Biochemist: The target is an AAA family ATPase from Cytophagales, possibly just one domain of it, and the binder is a 77-residue minibinder.

Target sequence: MIIIVFGLPGVGKSFFAKSLAQKLKAKYLNTDIIRNEKYEHFDYNEHNKTDVYKHLINEMYNYAHSKKDLVLDGTFYKKRIREAFLKLSNDLNIKLNWIEITADEDVVKGRLSEKREHSEADYNVYLKIKEDFEPINTHEYLSLKSTNFNMDDMIKKAIDFINDK

Starting binder: MSLKDLLSEEDLEEYKMVLEMMAAFVVFASRHGDKELAEKWYKRFIEEGEEYGKQNPELGKIFDEILEDLLKELRKQ

Computed backbone of the complex, before any changes:
């Protein structure tokens, strides 16, 4: 089963995605890190970005045709990126389970202020991505609002959504 | 909005990611023996890459580089 956890930076998306993957005993992949760190893990030249995406596509295919689960974590704020994944999955007969993580702006602002020294995402980046976030009207998705205290409830709702299909 | 005027570095990276994923899927489909799927995605990759290049010269350069790498990968079969 393929699960896509998406949302703006600072909403707790990656923390939720990792927690969900642990609960499901699923493989976790961050699509943003894969793009940014692939040169450090390959002894080839810097033209091997296609090899990273080939690996991602193979993982998606294998997990979709197995009893194992894969959690993909990324912002997916551009319609073009979401559509690429949808078309690819449709042509492979892969079902995608989309879960959006949101948070109230005050919660995001607090979180990003505390993590500024250790995060490339900051409040200004959050505002930019929020402004550029393109509406979702092409597929079903579950939207979960993160607070500082509701991780267990969010995980339960995500599992119920995934199993309802 | 026209892409030819002002693209941020983040916008360019998003278009680049799409083209790289499409190229990777062409290679995947070809290596799995699905020639029809490989041809479908190759055609789509060319159409979208050329459309990006018409709208923004930097996207055109990105597309040309990814296309060259794709053709090299397909020849290794």
């Amino acid at each position: 089963m393929i699960i896509i956890v998406f949302g703006l930076p600072g909403v707790g998306k990656s923390f939720f995605a990792k927690s969900l993957a642990q609960k499901l005993k699923a493989k976790y992949l961050n699509t943003d890190i894969i793009r940014n760190e692939k040169y450090e893990h390959f002894d080839y030249n810097e033209h091997n970005k296609t090899d990273v995406y080939k690996h991602l596509i193979n993982e998606m295919y294998n997990y979709a045709h197995s009893k194992k689960d894969l959690v993909l974590d990324g912002t997916f704020y551009k319609k073009r990126i979401r559509e690429a994944f949808l078309k690819l999955s449709n042509d492979l007969n892969i079902k995608l389970n989309w879960i959006e993580i949101t948070a109230d702006e005050d919660v995001v602002k607090g979180r990003l202020s505390e993590k500024r020294e250790h995060s490339e995402a900051d409040y200004n980046v959050y505002l930019k991505i929020k402004e550029d976030f393109e509406p979702i009207n092409t597929h079903e998705y579950l939207s979960l609002k993160s607070t500082n205290f509701n991780m267990d409830d969010m995980i339960k709702k995500a599992i119920d959504f995934i199993n309802d299909k | 909005m026209s892409l030819k005027d002002l693209l941020s570095e983040e916008d360019l990276e998003e278009y680049k990611m799409v083209l790289e994923m499409m190229a990777a899927f062409v290679v995947f489909a070809s290596r799995h023996g699905d020639k029809e799927l490989a041809e479908k995605w190759y055609k789509r990759f060319i159409e979208e890459g050329e459309e990006y290049g018409k709208q923004n010269p930097e996207l055109g350069k990105i597309f040309d580089e990814i296309l060259e790498d794709l053709l090299k990968e397909l020849r290794k079969q």

What does the site look like?

Structural biologist: It is mostly helical. The target's Tyr53, Ile57, Tyr61, Ile81 and Leu88 form a hydrophobic patch, bordered by Lys54, Lys78, Arg80, Lys87 and Asp91. The binder covers it mainly with helices 2 and 3. All structures and effects on binding here are a model's predictions, presumably reasonable but not measured.

Biochemist: What does A24S do?

Structural biologist: It is predicted to strengthen binding and becomes the running best. Ala24, on helix 2, rests against target Tyr53 and Lys54, while serine keeps only Lys54. The binder shifts, its Glu14 gaining a salt bridge to target Lys78 and its Met21 trading target Phe85 for Lys54 and Ile81. The benefit may come from this repositioning.

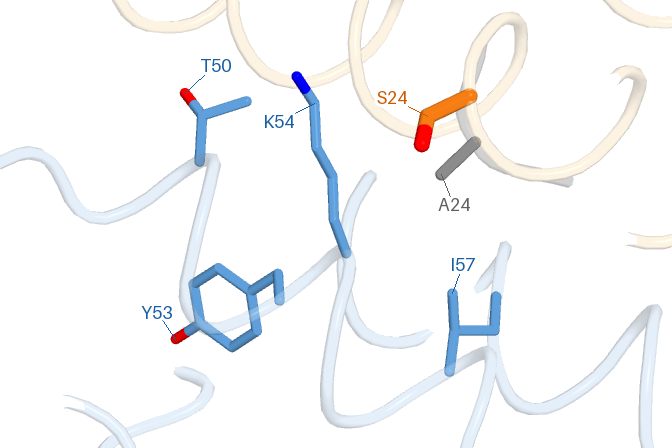
A24S near target Tyr53 and Lys54, with the old side chain gray, the new one orange and target residues blue. Only one of the repeated predictions is pictured each time, with dashes for its possible hydrogen bonds; the text goes by what most predictions agree on, which may be fewer bonds.

Biochemist: And E14D+Y15R+A29I on top of that?

Structural biologist: This mutant is computed to be favorable and is carried forward as the running best. Along helix 2, Asp14 retains the salt bridge to target Lys78, Arg15 replaces packing on target Arg80 with a nearby like charge, and Ile29 just reaches target Tyr61. Binder Phe25 also gains target Asn58. These contacts don't clearly explain the gain, and no single mutation can take credit.

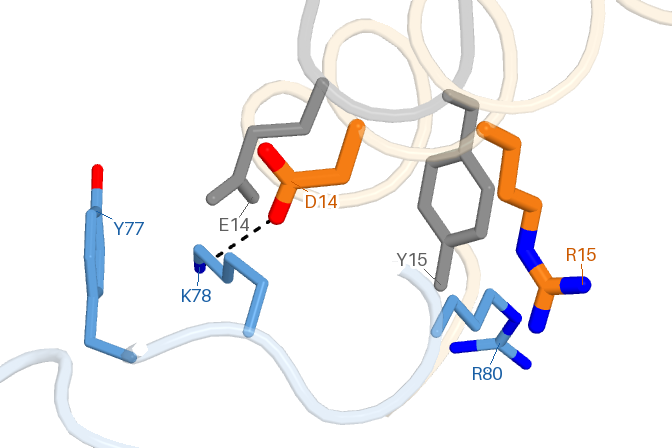
E14D and Y15R beside target Tyr77, Lys78 and Arg80.

Biochemist: What about D14E+F28H+Y52W?

Structural biologist: Predicted binding is about the same, so the running best stays. Glu14 pairs with target Lys78 and Arg80 but approaches the target's Glu134. His28 adds a hydrogen bond to target Asn62, while position 52, on helix 3, swaps its hydrogen bond to target Arg80 for packing. Gains and losses may cancel.

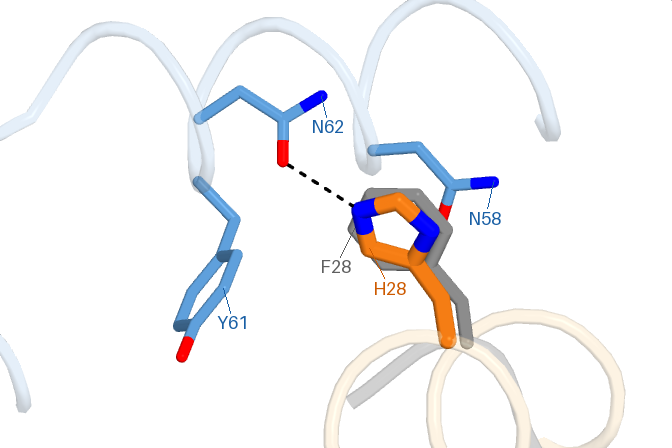
F28H with target Asn58, Tyr61 and Asn62.

Biochemist: How does F25L fare?

Structural biologist: It is computed to be neutral and isn't kept. Phe25, midway along helix 2, lies against target Ile57, Asn58, Tyr61 and Leu88. Leucine retains Ile57 and Leu88, suggesting that covering these aliphatic residues doesn't require a ring.

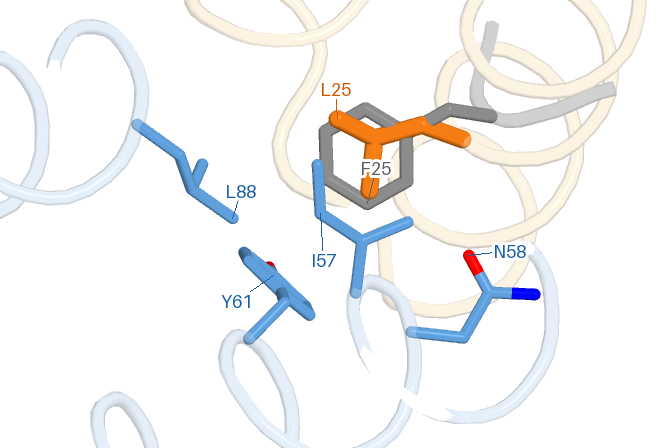
F25L among target Ile57, Asn58, Tyr61 and Leu88.

Biochemist: What happens with M17W+R44N+Y52D?

Structural biologist: It is predicted to weaken binding greatly and is dropped. Trp17 keeps methionine's contacts with target Lys49, Thr50 and Ile81, adding Tyr53 and a hydrogen bond to the Thr50 backbone. On helix 3, however, Asn44 loses the salt bridge to target Asp91, and Asp52 the hydrogen bond to target Arg80. Those shorter side chains may be responsible, though tryptophan's bulk could contribute.

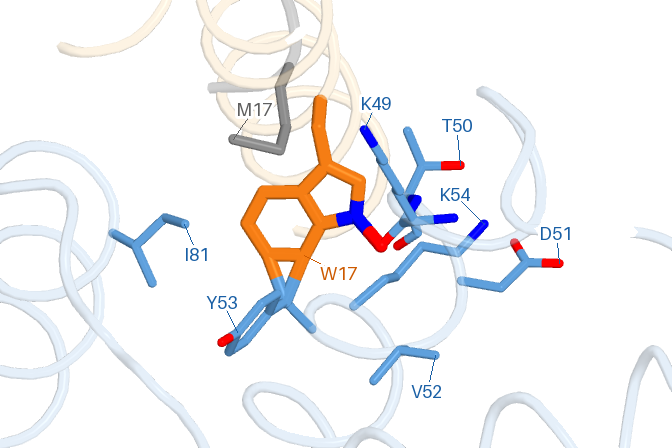
M17W near target Lys49, Thr50, Tyr53 and Ile81.

Biochemist: And E13K+R15K+F25Y?

Structural biologist: That is computed to be highly unfavorable, so it is discarded. Glu13 and Arg15 sit near like charges, target Glu46 and Arg80, but the mutant cannot be placed reliably, leaving its contacts unknown. A hydroxyl at position 25 might be costly to bury in the hydrophobic patch.

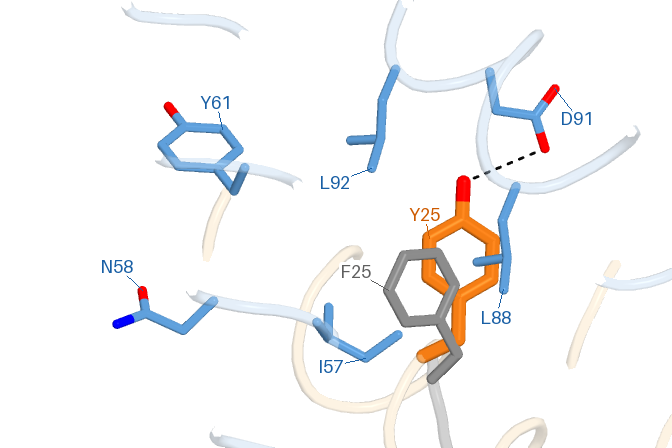
F25Y with target Ile57, Tyr61, Leu88 and Asp91.

Biochemist: What does M21I do?

Structural biologist: It leaves predicted binding essentially unchanged, and methionine stays. Met21, on helix 2, touches target Tyr53, Lys54 and Ile81. The shorter, branched isoleucine reaches only Tyr53, which apparently suffices.

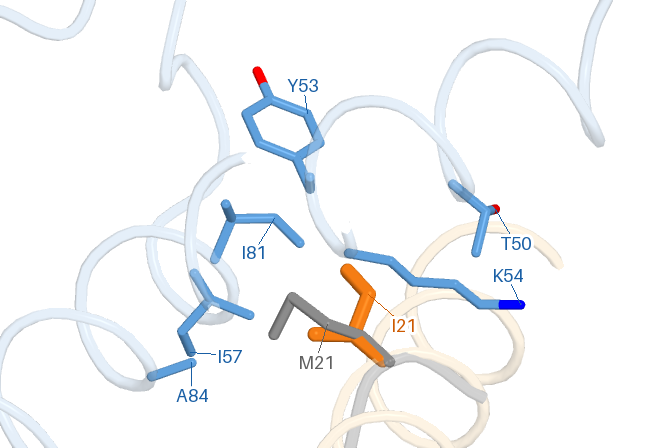
M21I near target Tyr53, Lys54 and Ile81.

Biochemist: How about M21V+D34I+W41N?

Structural biologist: The combination is predicted to diminish binding sharply and is set aside. The binder shifts, with Val21 against target Tyr53 and Phe85. In the binder's loop, Ile34 cannot form aspartate's hydrogen bond to target Tyr61. On helix 3, Asn41 still bonds to target Asp91 but gives up tryptophan's packing on target Ala84, Lys87 and Leu88. Losing that broad ring is a plausible cause, though it isn't isolated.

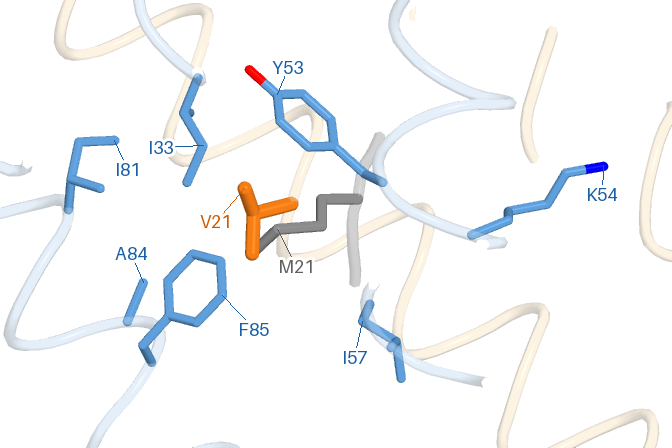
M21V near target Tyr53, Ile81 and Phe85.

Biochemist: What comes of E13Y+F25Y+K40L?

Structural biologist: It is computed to be strongly unfavorable and isn't adopted. No dependable binding geometry emerges. Leucine cannot reproduce the salt bridge from binder Lys40 to target Asp91, and position 13 loses its charge beside target Glu46. Tyr25 recurs here, which makes it suspect without proving it responsible.

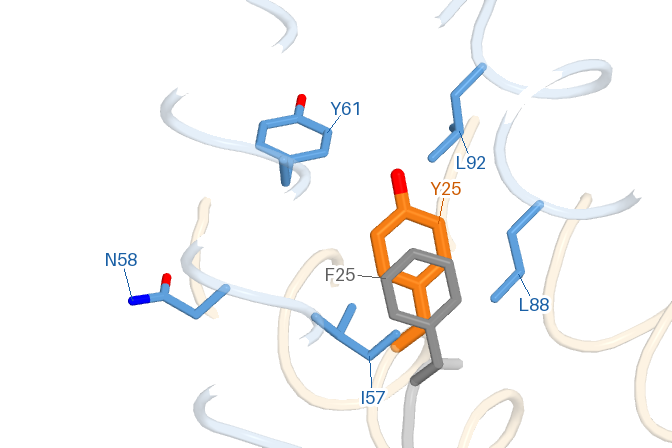
F25Y among target Ile57, Tyr61, Leu88 and Leu92.

Biochemist: And E20L+F25I+R44F?

Structural biologist: This mutant is predicted to weaken binding severely and is dropped, its placement again uncertain. The original Glu20 only grazes target Thr50 and Lys54, whereas replacing Arg44 removes a partner for target Asp91. Since leucine is tolerated at 25, any harm from isoleucine might reflect its branching near the backbone.

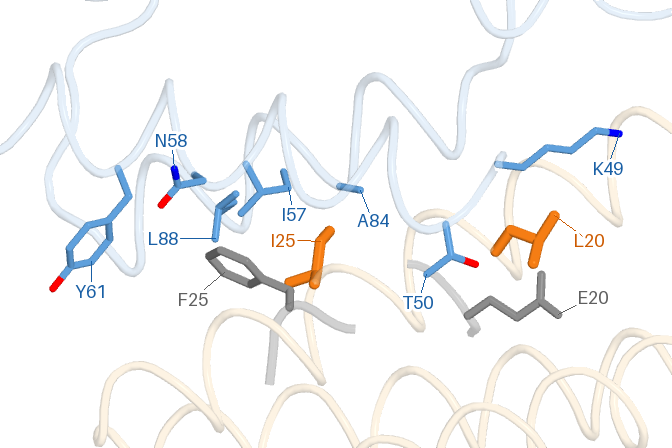
F25I and E20L with target Thr50, Ile57, Tyr61 and Leu88.

Biochemist: What about F28H alone?

Structural biologist: No real change in binding is predicted, so Phe28 remains. Histidine preserves the packing on target Asn58 and Tyr61 and hydrogen-bonds to target Asn62. That bond may only repay the cost of taking a polar ring out of water.

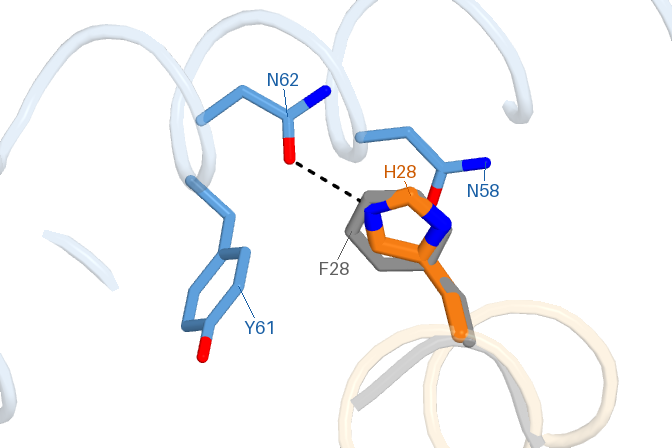
F28H beside target Asn58, Tyr61 and Asn62.

Biochemist: How does E10A+K16E+D34Y fare?

Structural biologist: It is computed to be very unfavorable and is left behind. Ala10 removes a like charge near target Asp132, but Glu16 introduces one near target Glu46. Tyr34 keeps the hydrogen bond to target Tyr61 and adds packing on Leu92. The binder shifts, its Met17 leaving target Lys49 and Thr50 for Tyr53. Repulsion or the bulkier loop residue could be displacing it.

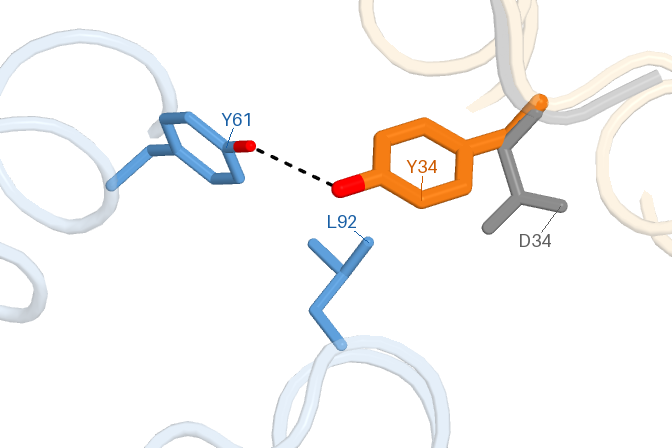
D34Y near target Tyr61 and Leu92, with the old binder laid onto the new pose.

Biochemist: What does L3P do?

Structural biologist: It is computed to be neutral and isn't retained. Neither leucine nor proline makes lasting contact with the target from this spot in helix 1.

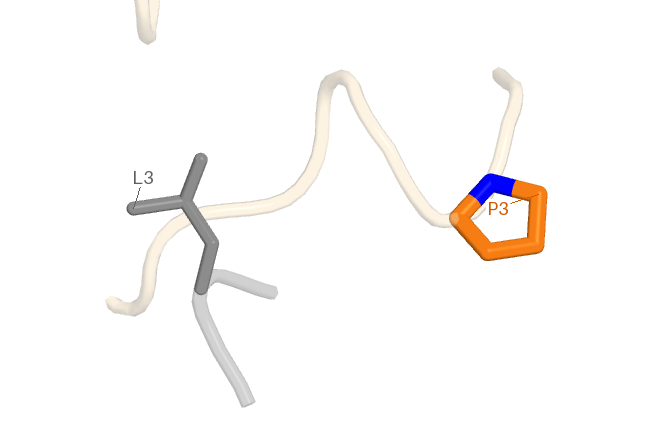
L3P, with the old binder overlaid on the new pose and no target residue close enough to draw.

Biochemist: And D5N?

Structural biologist: Predicted binding holds steady, as does the running best. The mutation removes a charge from helix 1, where neither side chain engages the target.

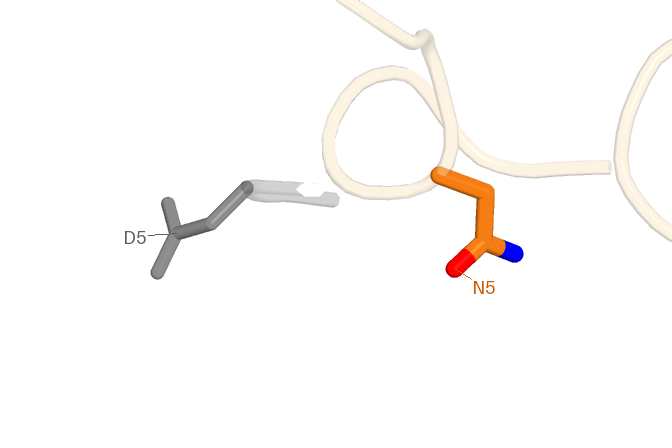
D5N, with the old binder superimposed on the new pose and no target residue in range.

Biochemist: What about D11E+R15N+R44K?

Structural biologist: It is predicted to diminish binding and isn't kept. Glu11 loses aspartate's salt bridge to target Arg80, and Lys44 loses arginine's to target Asp91, though it still touches target Lys87. Asn15 removes a like charge near that same Arg80, evidently without compensating. Salt bridges seem to depend on geometry as well as charge.

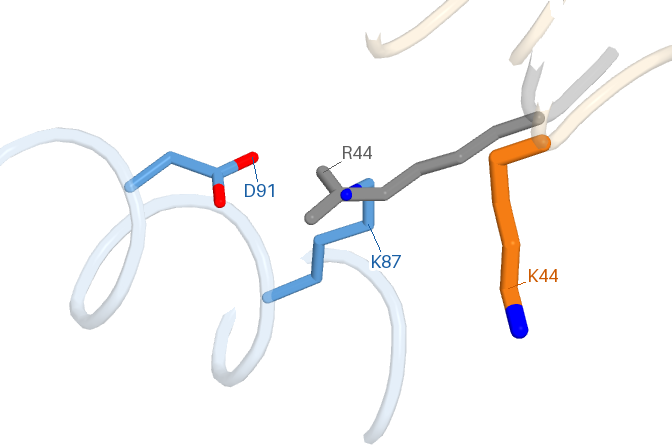
R44K with target Lys87 and Asp91.

Biochemist: How about E47D?

Structural biologist: It is computed to make little difference, so Glu47 stays. Both acids, on helix 3, lack a steady partner on the target.

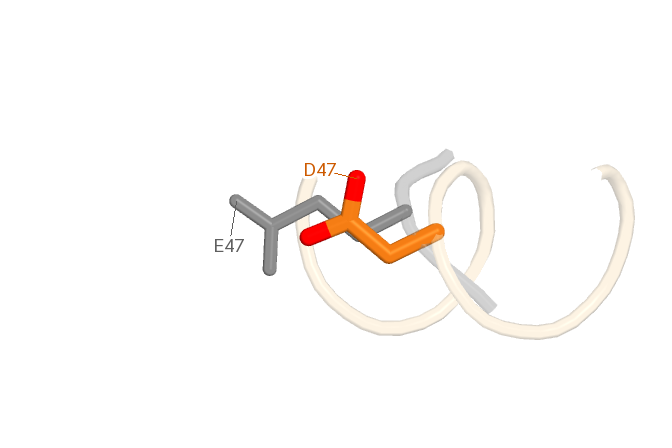
E47D, with no target residue near enough to show.

Biochemist: What happens with L6T+F25D+I29V?

Structural biologist: It is predicted to weaken binding drastically and is discarded, with no trustworthy pose to inspect. Binder Leu6 has no steady target contact, and Ile29 only brushes target Tyr61. Asp25 is the likeliest cause, since it would put a charge against target Ile57 and Leu88.

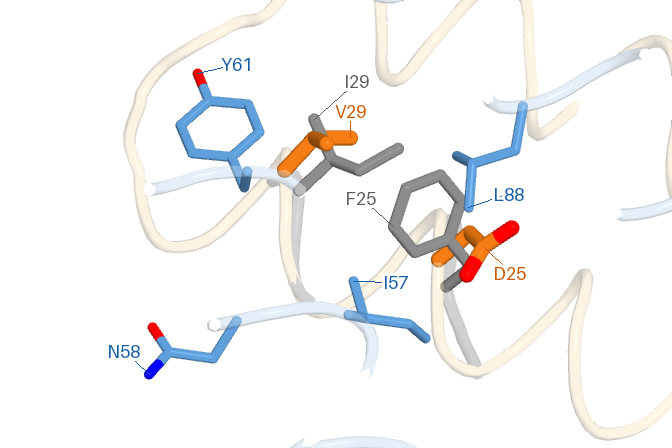
F25D and I29V near target Ile57, Asn58, Tyr61 and Leu88.

Biochemist: And S24G+I29V+E48P?

Structural biologist: This mutant is computed to be far less favorable and isn't adopted. Gly24 loses target Lys54, Val29 settles against target Tyr61, and Pro48 loses a faint contact with target Lys87. Such modest changes hardly explain the result. Glycine and proline may instead destabilize helices 2 and 3.

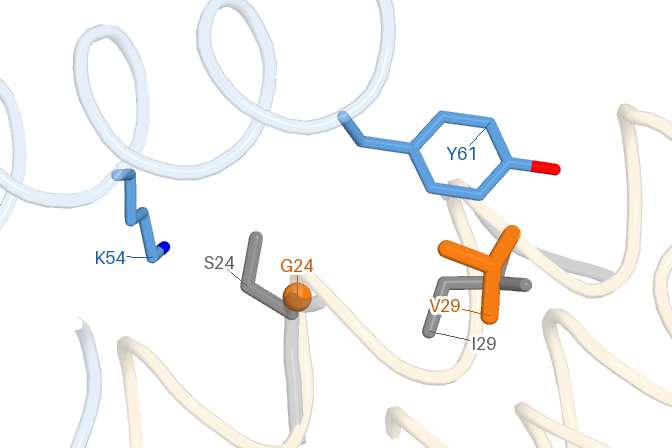
I29V and S24G with target Lys54 and Tyr61.

Biochemist: Which design is best overall?

Structural biologist: The one carrying E14D+Y15R+A24S+A29I, which is predicted to boost binding greatly over the start, with a confidently modelled interface.

Final binder: MSLKDLLSEEDLEDRKMVLEMMASFVVFISRHGDKELAEKWYKRFIEEGEEYGKQNPELGKIFDEILEDLLKELRKQ

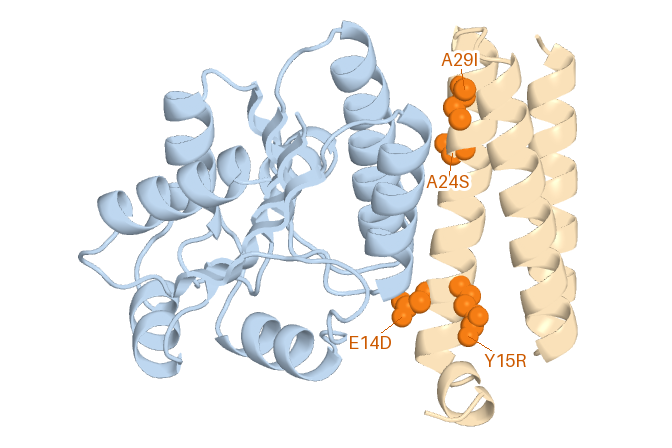
The final complex, with the target pale blue, the binder pale orange and side chains that differ from the start as orange spheres.

Biochemist: So what does this target want from a binder?

Structural biologist: The predictions favor a hydrophobic center, with binder Met17, Met21, Phe25, Phe28 and Trp41 covering target Tyr53, Ile57, Tyr61, Ile81 and Leu88. Individually, position 21 accepts isoleucine, 25 leucine and 28 histidine. Serine is preferred to alanine at 24, and Asp14, Arg15 and Ile29 are favored as a group.

Around that center, they favor well-placed polar partners: binder Asp11 and Tyr52 for target Arg80, binder Asp14 for target Lys78, binder Asp34 for target Tyr61, and binder Lys40 and Arg44 for target Asp91.

The warnings are less certain, because they come from combined mutations. The predictions disfavor mutants that put tyrosine, isoleucine or aspartate at 25, shrink Trp41, replace Arg44, add an acid beside target Glu46, or introduce glycine or proline within the contacting helices.